Q: What is the target?

A: A DUF2442 domain-containing protein from Lachnospiraceae, possibly a single domain of it.

Q: The target sequence is MFHTIKSIKPLNDYILLATFTDNTVKIYDVKPLFTTIDAFKSLQHTPGLFEQVKVDVGGYGISWNDYLDLSCDDIREKVIIQDKEKIFKYA

The starting design, an 86-residue minibinder, is MSEEEKEFVAQRVAKLVEMIRKAPPEAAAEIKPELDKDAKKLLKESPDGSVEATLTYPSGFKLVTTFSPEAIEEIKREGKRQLLSQ

Predicted starting complex, target first:
Amino acid sequence: MFHTIKSIKPLNDYILLATFTDNTVKIYDVKPLFTTIDAFKSLQHTPGLFEQVKVDVGGYGISWNDYLDLSCDDIREKVIIQDKEKIFKYA
Amino acid sequence: MSEEEKEFVAQRVAKLVEMIRKAPPEAAAEIKPELDKDAKKLLKESPDGSVEATLTYPSGFKLVTTFSPEAIEEIKREGKRQLLSQ
Repeated sequence: MFHTIKSIKPLNDYILLATFTDNTVKIYDVKPLFTTIDAFKSLQHTPGLFEQVKVDVGGYGISWNDYLDLSCDDIREKVIIQDKEKIFKYA
Repeated sequence: MSEEEKEFVAQRVAKLVEMIRKAPPEAAAEIKPELDKDAKKLLKESPDGSVEATLTYPSGFKLVTTFSPEAIEEIKREGKRQLLSQ
């Protein structure tokens, strides 16, 4: 089964911590969306809205309101194409 | 990426980890004890220029972040600036 979102925590500077059902935690920066998707600018302009984020029923996405959401895939990104990527280790 | 550039990315990851360590307890209390430990770092570069960093802690806990191509260019620029200012 594809891992879904178990919890979401808003941090400072529009950073999200997304915990998936496999207990992996993803650090996700929302700020790039402010320039690519106009609807997301409301997170900057509406006090307290960013902190209102909730995990959607079933964990297939997160939502701030009826108009602003991100899918689980949006947050996990590039899961399907990893077999074509060059991998290197840094230890 | 060059080894120097990978080091710049690793430094940015360390800054993100520190931000989490300083976050309010209700935001990250469950993972803060793990962040004090050493993690194995893996950087995965994609063809579009993005980079995924995975930190794996001794318990098996994983912390993941992905940098956009634009963020990677900024990280490289900042790293070069710091070297020139020494």

Where do they meet?

A: The binder's third strand pairs with the target's strand at V25 to I27, and its first strand with the target's tail at F88 to Y90. Its first helix touches target I15, L17, I27, F88 and Y90. All structures and binding effects here are computed, not measured in a laboratory.

Q: Each mutant is compared with the parent sequence, the best binder so far. Binder S50, in the second strand, grazes target K78. Does S to E at position 50 reduce predicted affinity?

A: Yes, sharply, and no reliable binding arrangement emerges. Glutamate might be expected to suit a nearby lysine, so the contacts don't explain this.

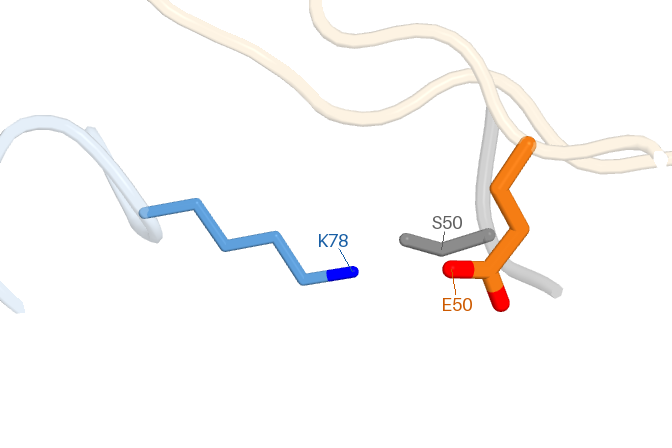
S to E at position 50 near target K78, overlaid on the parent's pose, with the old side chain gray, the new one orange and the target blue. In every panel, a dashed line is a polar contact in that particular model; the description keeps to bonds found in a majority of the models.

Q: Binder E45 touches target F88, S50 grazes target K78, and F61 rests on target V25. Would E to N at 45, S to M at 50 and F to Y at 61 together make a stronger or weaker candidate?

A: Much weaker, the predictions suggest. The binder has no dependable placement, and no single mutation can be blamed.

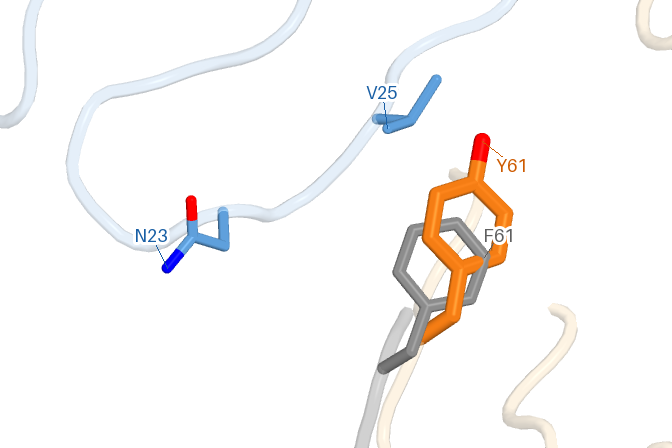
F to Y at position 61, overlaid on the parent's pose, near target N23 and V25.

Q: Binder T65, in the third strand, touches target I27 and hydrogen-bonds to its backbone. Would you expect T to V at position 65 to loosen the hold?

A: Yes, it is predicted to loosen. Valine still touches I27, but the hydrogen bond disappears. It has threonine's shape without the hydroxyl, which probably accounts for the loss.

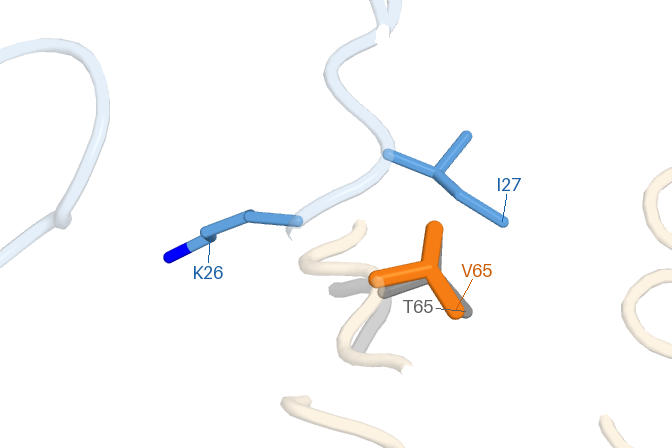
T to V at position 65, beside target K26 and I27.

Q: Binder E7 grazes target Y90, and loop residue A27 brushes target K9, P10, L11 and L17. Binder L43 pairs its backbone with target F88 and leans against F88 and Y90. Do E to M at 7, A to E at 27 and L to V at 43 reduce affinity?

A: Yes, predicted affinity falls steeply, with no trustworthy complex. A charge near the target's leucines or a shorter side chain at its aromatics could be responsible, but the effects aren't separated.

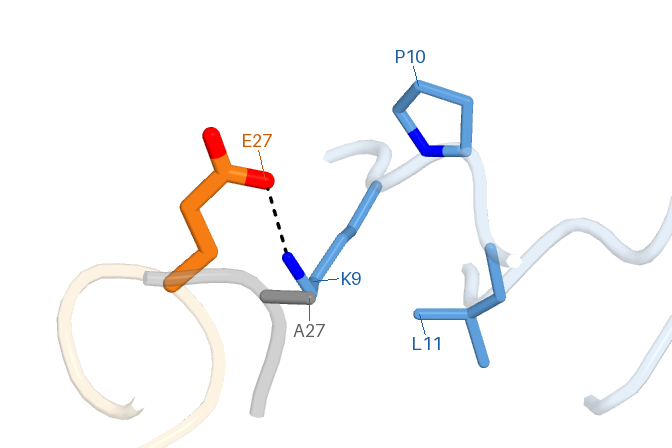
A to E at position 27, near target K9, P10 and L11.

Q: Binder K62, in the third strand, pairs its backbone with target V25. Would K to E at position 62 be stronger or weaker?

A: Stronger, as modelled, and this becomes the parent sequence. The backbone bond remains. Binder K41 gains contact with target A91, while binder D48 loses a salt bridge to target K78. These shifts don't clearly explain the gain.

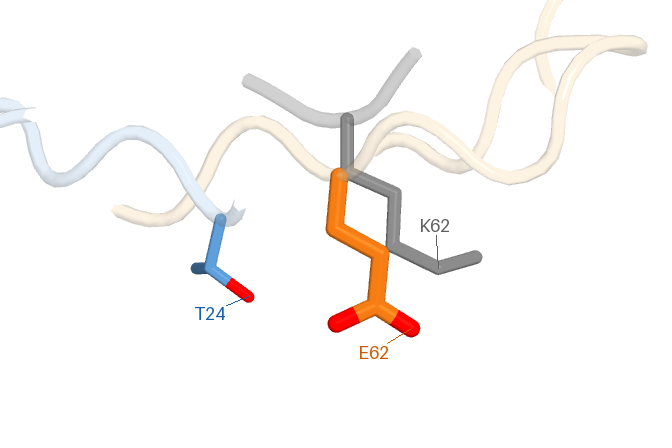
K to E at position 62, beside target T24.

Q: Binder K41, in the first strand, touches target Y90 and A91 and hydrogen-bonds to their backbones. Would K to L at position 41 loosen the hold?

A: Yes, the predicted hold loosens greatly, leaving no reliable pose. Lysine's positive tip may suit the target's chain end at A91, where leucine offers nothing polar.

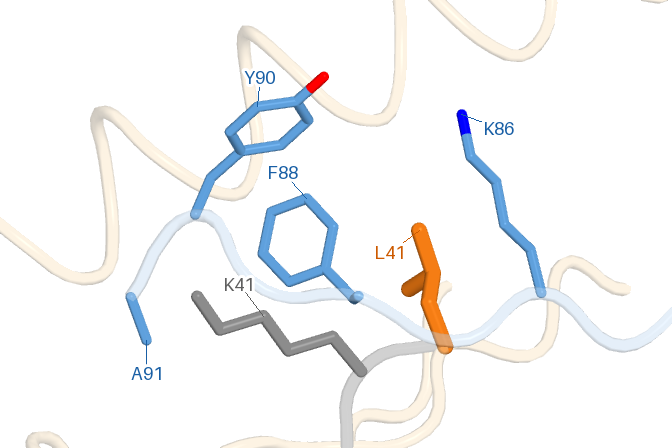
K to L at position 41, with target K86, F88, Y90 and A91.

Q: Binder K44 touches target I87, E45 pairs its backbone with target K86, and A53 grazes target Y90. Do K to R at 44, E to F at 45 and A to R at 53 reduce affinity?

A: Yes, heavily in the prediction, which finds no convincing placement. All three add bulk and might crowd the target's tail, though their separate effects are unknown.

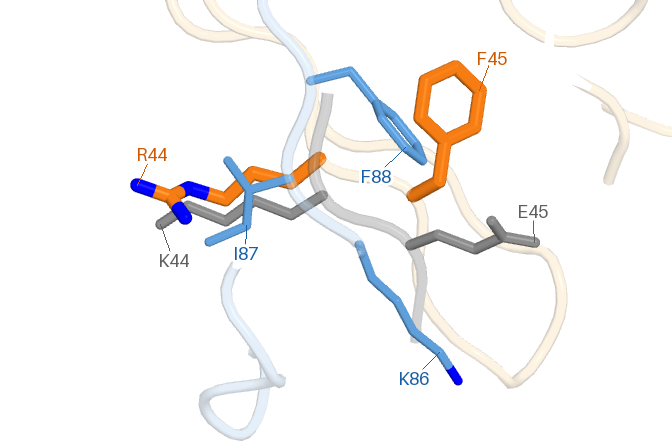
K to R at 44 and E to F at 45, overlaid on the parent's pose, near target K86, I87 and F88.

Q: Binder V64 pairs its backbone with target V25 and I27 and touches target K26. Would V to T at position 64 be stronger or weaker?

A: Neither; it is predicted to be about equivalent, so the parent stays. The pairing survives without the K26 contact. Binder E62 now touches target T24, and binder T66 bonds to the backbone of target E77. Threonine's similar shape probably preserves the strand.

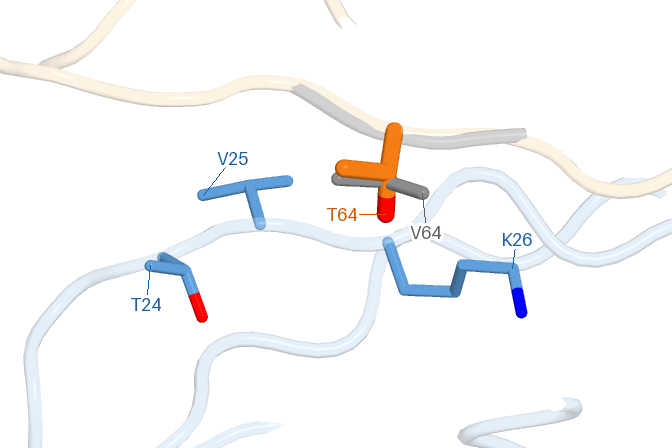
V to T at position 64, beside target T24, V25 and K26.

Q: Binder I20, in the first helix, nestles against target L17 and I27. Would I to F at position 20 loosen the hold?

A: Yes, severely as computed, and no credible complex forms. The patch is hydrophobic, but a rigid ring may be too big for it.

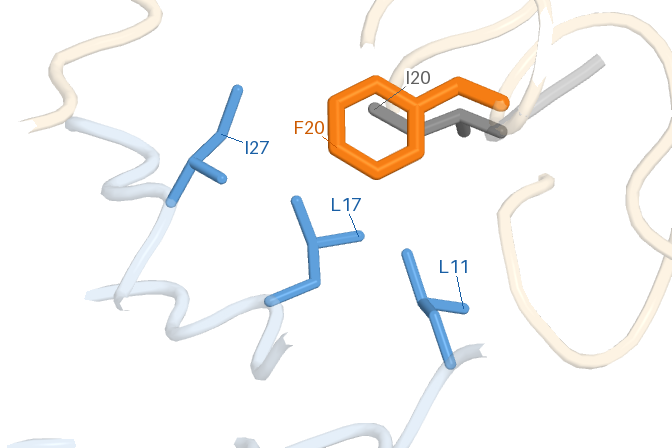
I to F at position 20, near target L11, L17 and I27.

Q: Binder K6, in the same helix, lies against target F88. Does K to V at position 6 reduce affinity?

A: Yes, predicted affinity drops. Valine still reaches F88, and binder P47 meets target K84, but binder K44 loses target I87 and binder T66 loses target E77. Valine's poor fit to helices may shift the packing.

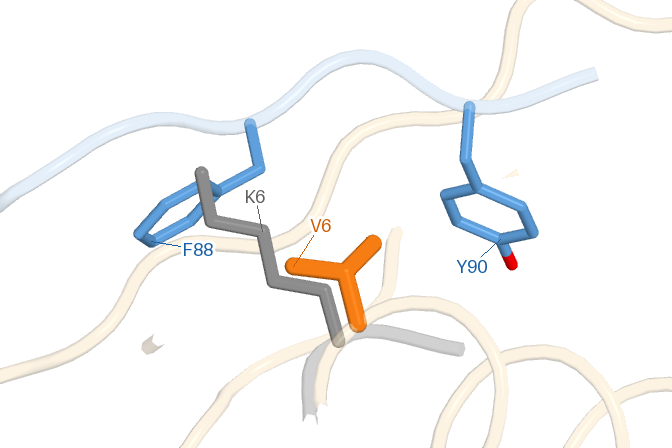
K to V at position 6, near target F88 and Y90.

Q: Binder L63, in the third strand, sits against target V25 and I27. Would L to M at position 63 be stronger or weaker?

A: Far weaker, by prediction. Methionine touches the same residues, so contacts alone don't explain it. Branched leucine may fill the space more snugly.

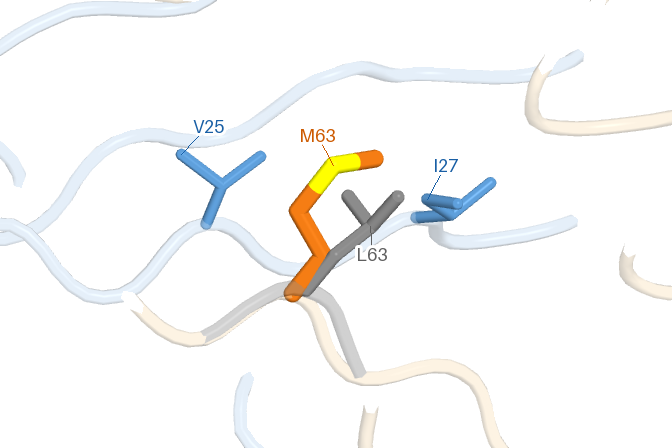
L to M at position 63, against target V25 and I27.

Q: Binder L42, in the first strand, touches target K89. Would L to I at position 42 loosen the hold?

A: Yes, the modelled hold loosens markedly. Isoleucine makes no lasting target contact, and the binder shifts, its K6, A10 and M19 losing target F88, Y90 and L11 respectively. Why so small a change moves it is unclear.

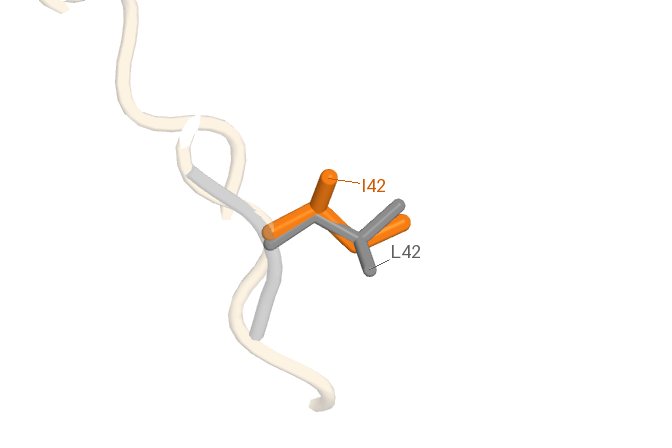
L to I at position 42, with the old binder overlaid on the new pose and no target residue close enough to draw.

Q: Binder L43 pairs its backbone with target F88 and leans against F88 and Y90. Does L to I at position 43 reduce affinity?

A: Yes, the predicted loss is large, with no dependable pose. Isoleucine, like the valine in the earlier triple mutant, branches near the backbone and may fit those rings poorly.

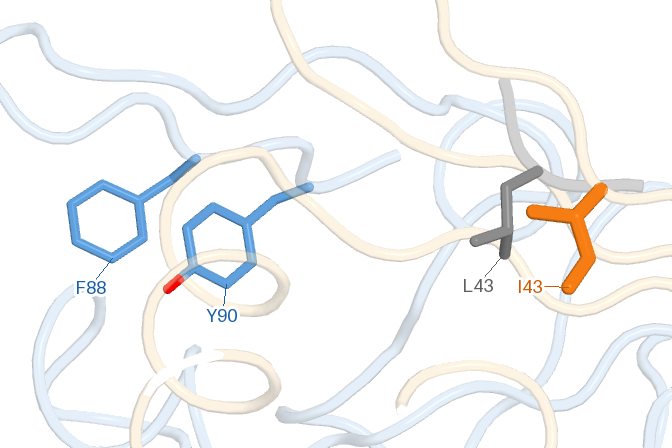
L to I at position 43, near target F88 and Y90.

Q: Binder F61, in the third strand, rests on target V25. Would F to M at position 61 be stronger or weaker?

A: Stronger, the predictions say, and it joins E62 in the parent sequence. Methionine keeps the V25 contact, and its flexible chain may settle there more easily than a ring.

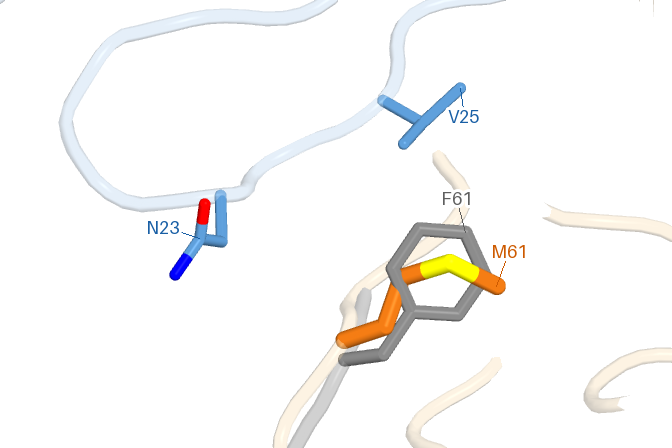
F to M at position 61, near target N23 and V25.

Q: In this parent, binder K41 pairs its backbone with target Y90 and touches Y90 and A91. Would K to L at position 41 loosen the hold here?

A: Yes, greatly, as computed. Leucine keeps Y90 but loses A91. Binder L42 gains target I87, and binder T66 bonds to target K26. However, binder L43 and E45 lose their backbone bonds to target F88 and K86, and L43 leaves Y90. Lysine may help hold this strand pairing in place.

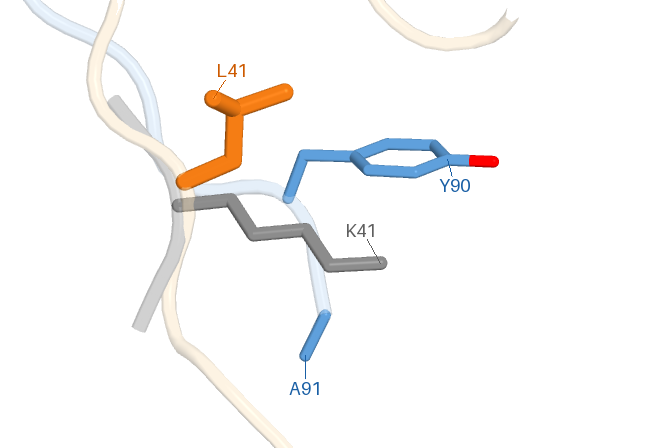
K to L at position 41, beside target Y90 and A91.

Q: Binder S46 grazes target V79, S50 has no lasting contact, and E62 pairs its backbone with target V25. Do S to G at 46, S to K at 50 and E to K at 62 reduce affinity?

A: No, they raise predicted affinity, and all three enter the parent sequence. G46 brushes target V79 and I80, K50 brushes V79, K62 keeps the pairing, and binder L42 gains target I87. None can be credited alone, and the restored lysine at 62 shows glutamate isn't essential there.

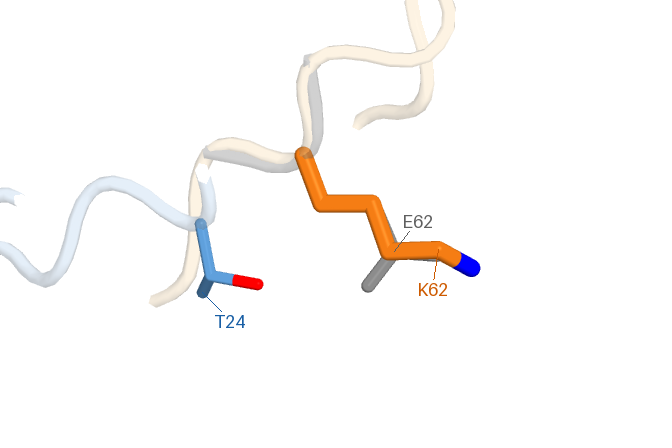
E to K at position 62, beside target T24.

Q: Binder L42 now touches target I87 and K89. Would L to V at position 42 be stronger or weaker?

A: Neither; the prediction is about level, and leucine stays. Valine only skims target I87, F88, K89 and Y90. Since it branches like isoleucine, branching alone can't explain that earlier result, though the parents differ.

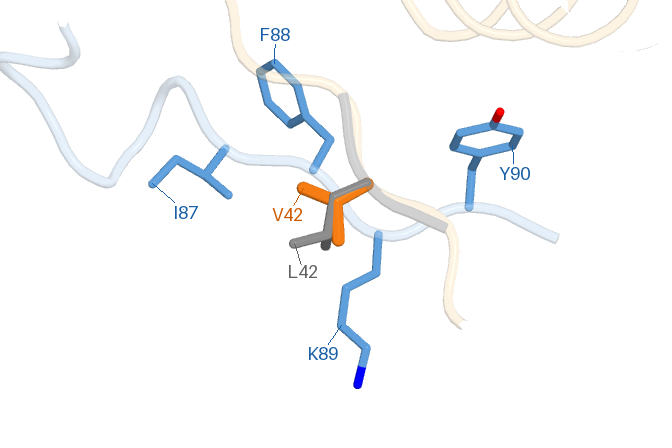
L to V at position 42, near target I87, F88, K89 and Y90.

Q: Binder T65 still touches target I27 and hydrogen-bonds to its backbone. Would T to N at position 65 loosen the hold?

A: Yes, the predicted hold is much looser. Asparagine touches I27 but, like valine, lacks the bond. Polarity alone seems insufficient without threonine's precisely placed hydroxyl.

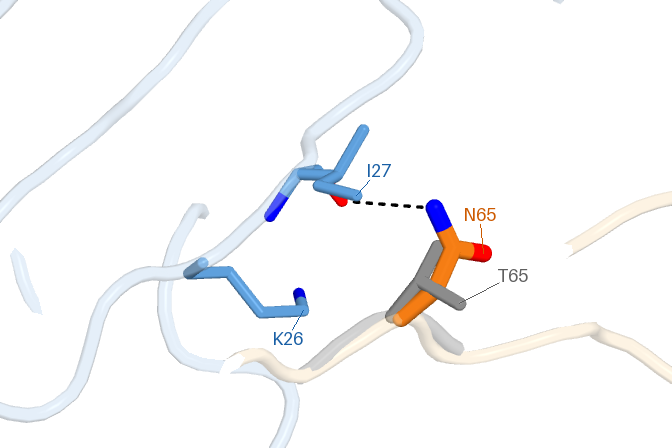
T to N at position 65, beside target K26 and I27.

Q: Which design is best overall?

A: The one with S to G at 46, S to K at 50 and F to M at 61, and position 62 back at lysine. It is predicted to bind far better than the start, with a confidently modelled interface.

Its sequence is MSEEEKEFVAQRVAKLVEMIRKAPPEAAAEIKPELDKDAKKLLKEGPDGKVEATLTYPSGMKLVTTFSPEAIEEIKREGKRQLLSQ

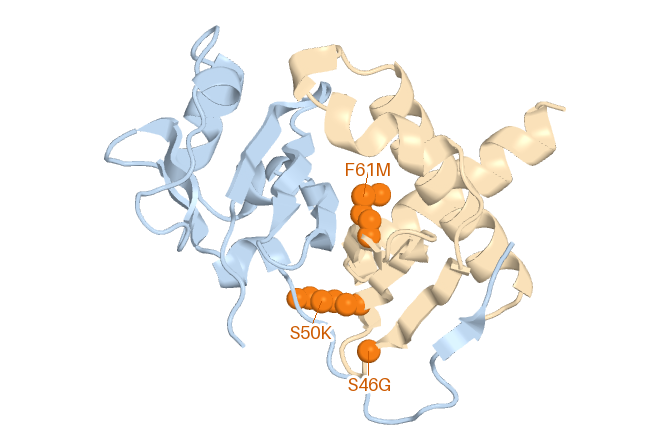
The final complex, with the target pale blue, the binder pale orange and side chains that differ from the start as orange spheres.

Q: What does this target want from a binder?

A: The predictions favor backbone pairing along two stretches: binder 41, 43 and 45 with target Y90, F88 and K86, and binder 62 and 64 with target V25 and I27.

Over the target's hydrophobic L17, V25 and I27, they favor closely fitted aliphatic side chains: isoleucine at binder 20, methionine at 61 and leucine at 63, with threonine at 65 bonding to the I27 backbone. Along the target's tail, they favor lysine at binder 6 and 41 and leucine at 43. Binder 42 tolerates leucine or valine, 62 lysine or glutamate, and 64 valine or threonine. G46 and K50 are supported only in combination.

The predictions argue against a ring at binder 20, valine at 6, leucine at 41, isoleucine at 42 or 43, glutamate at 50, methionine at 63, and giving up the hydroxyl at 65.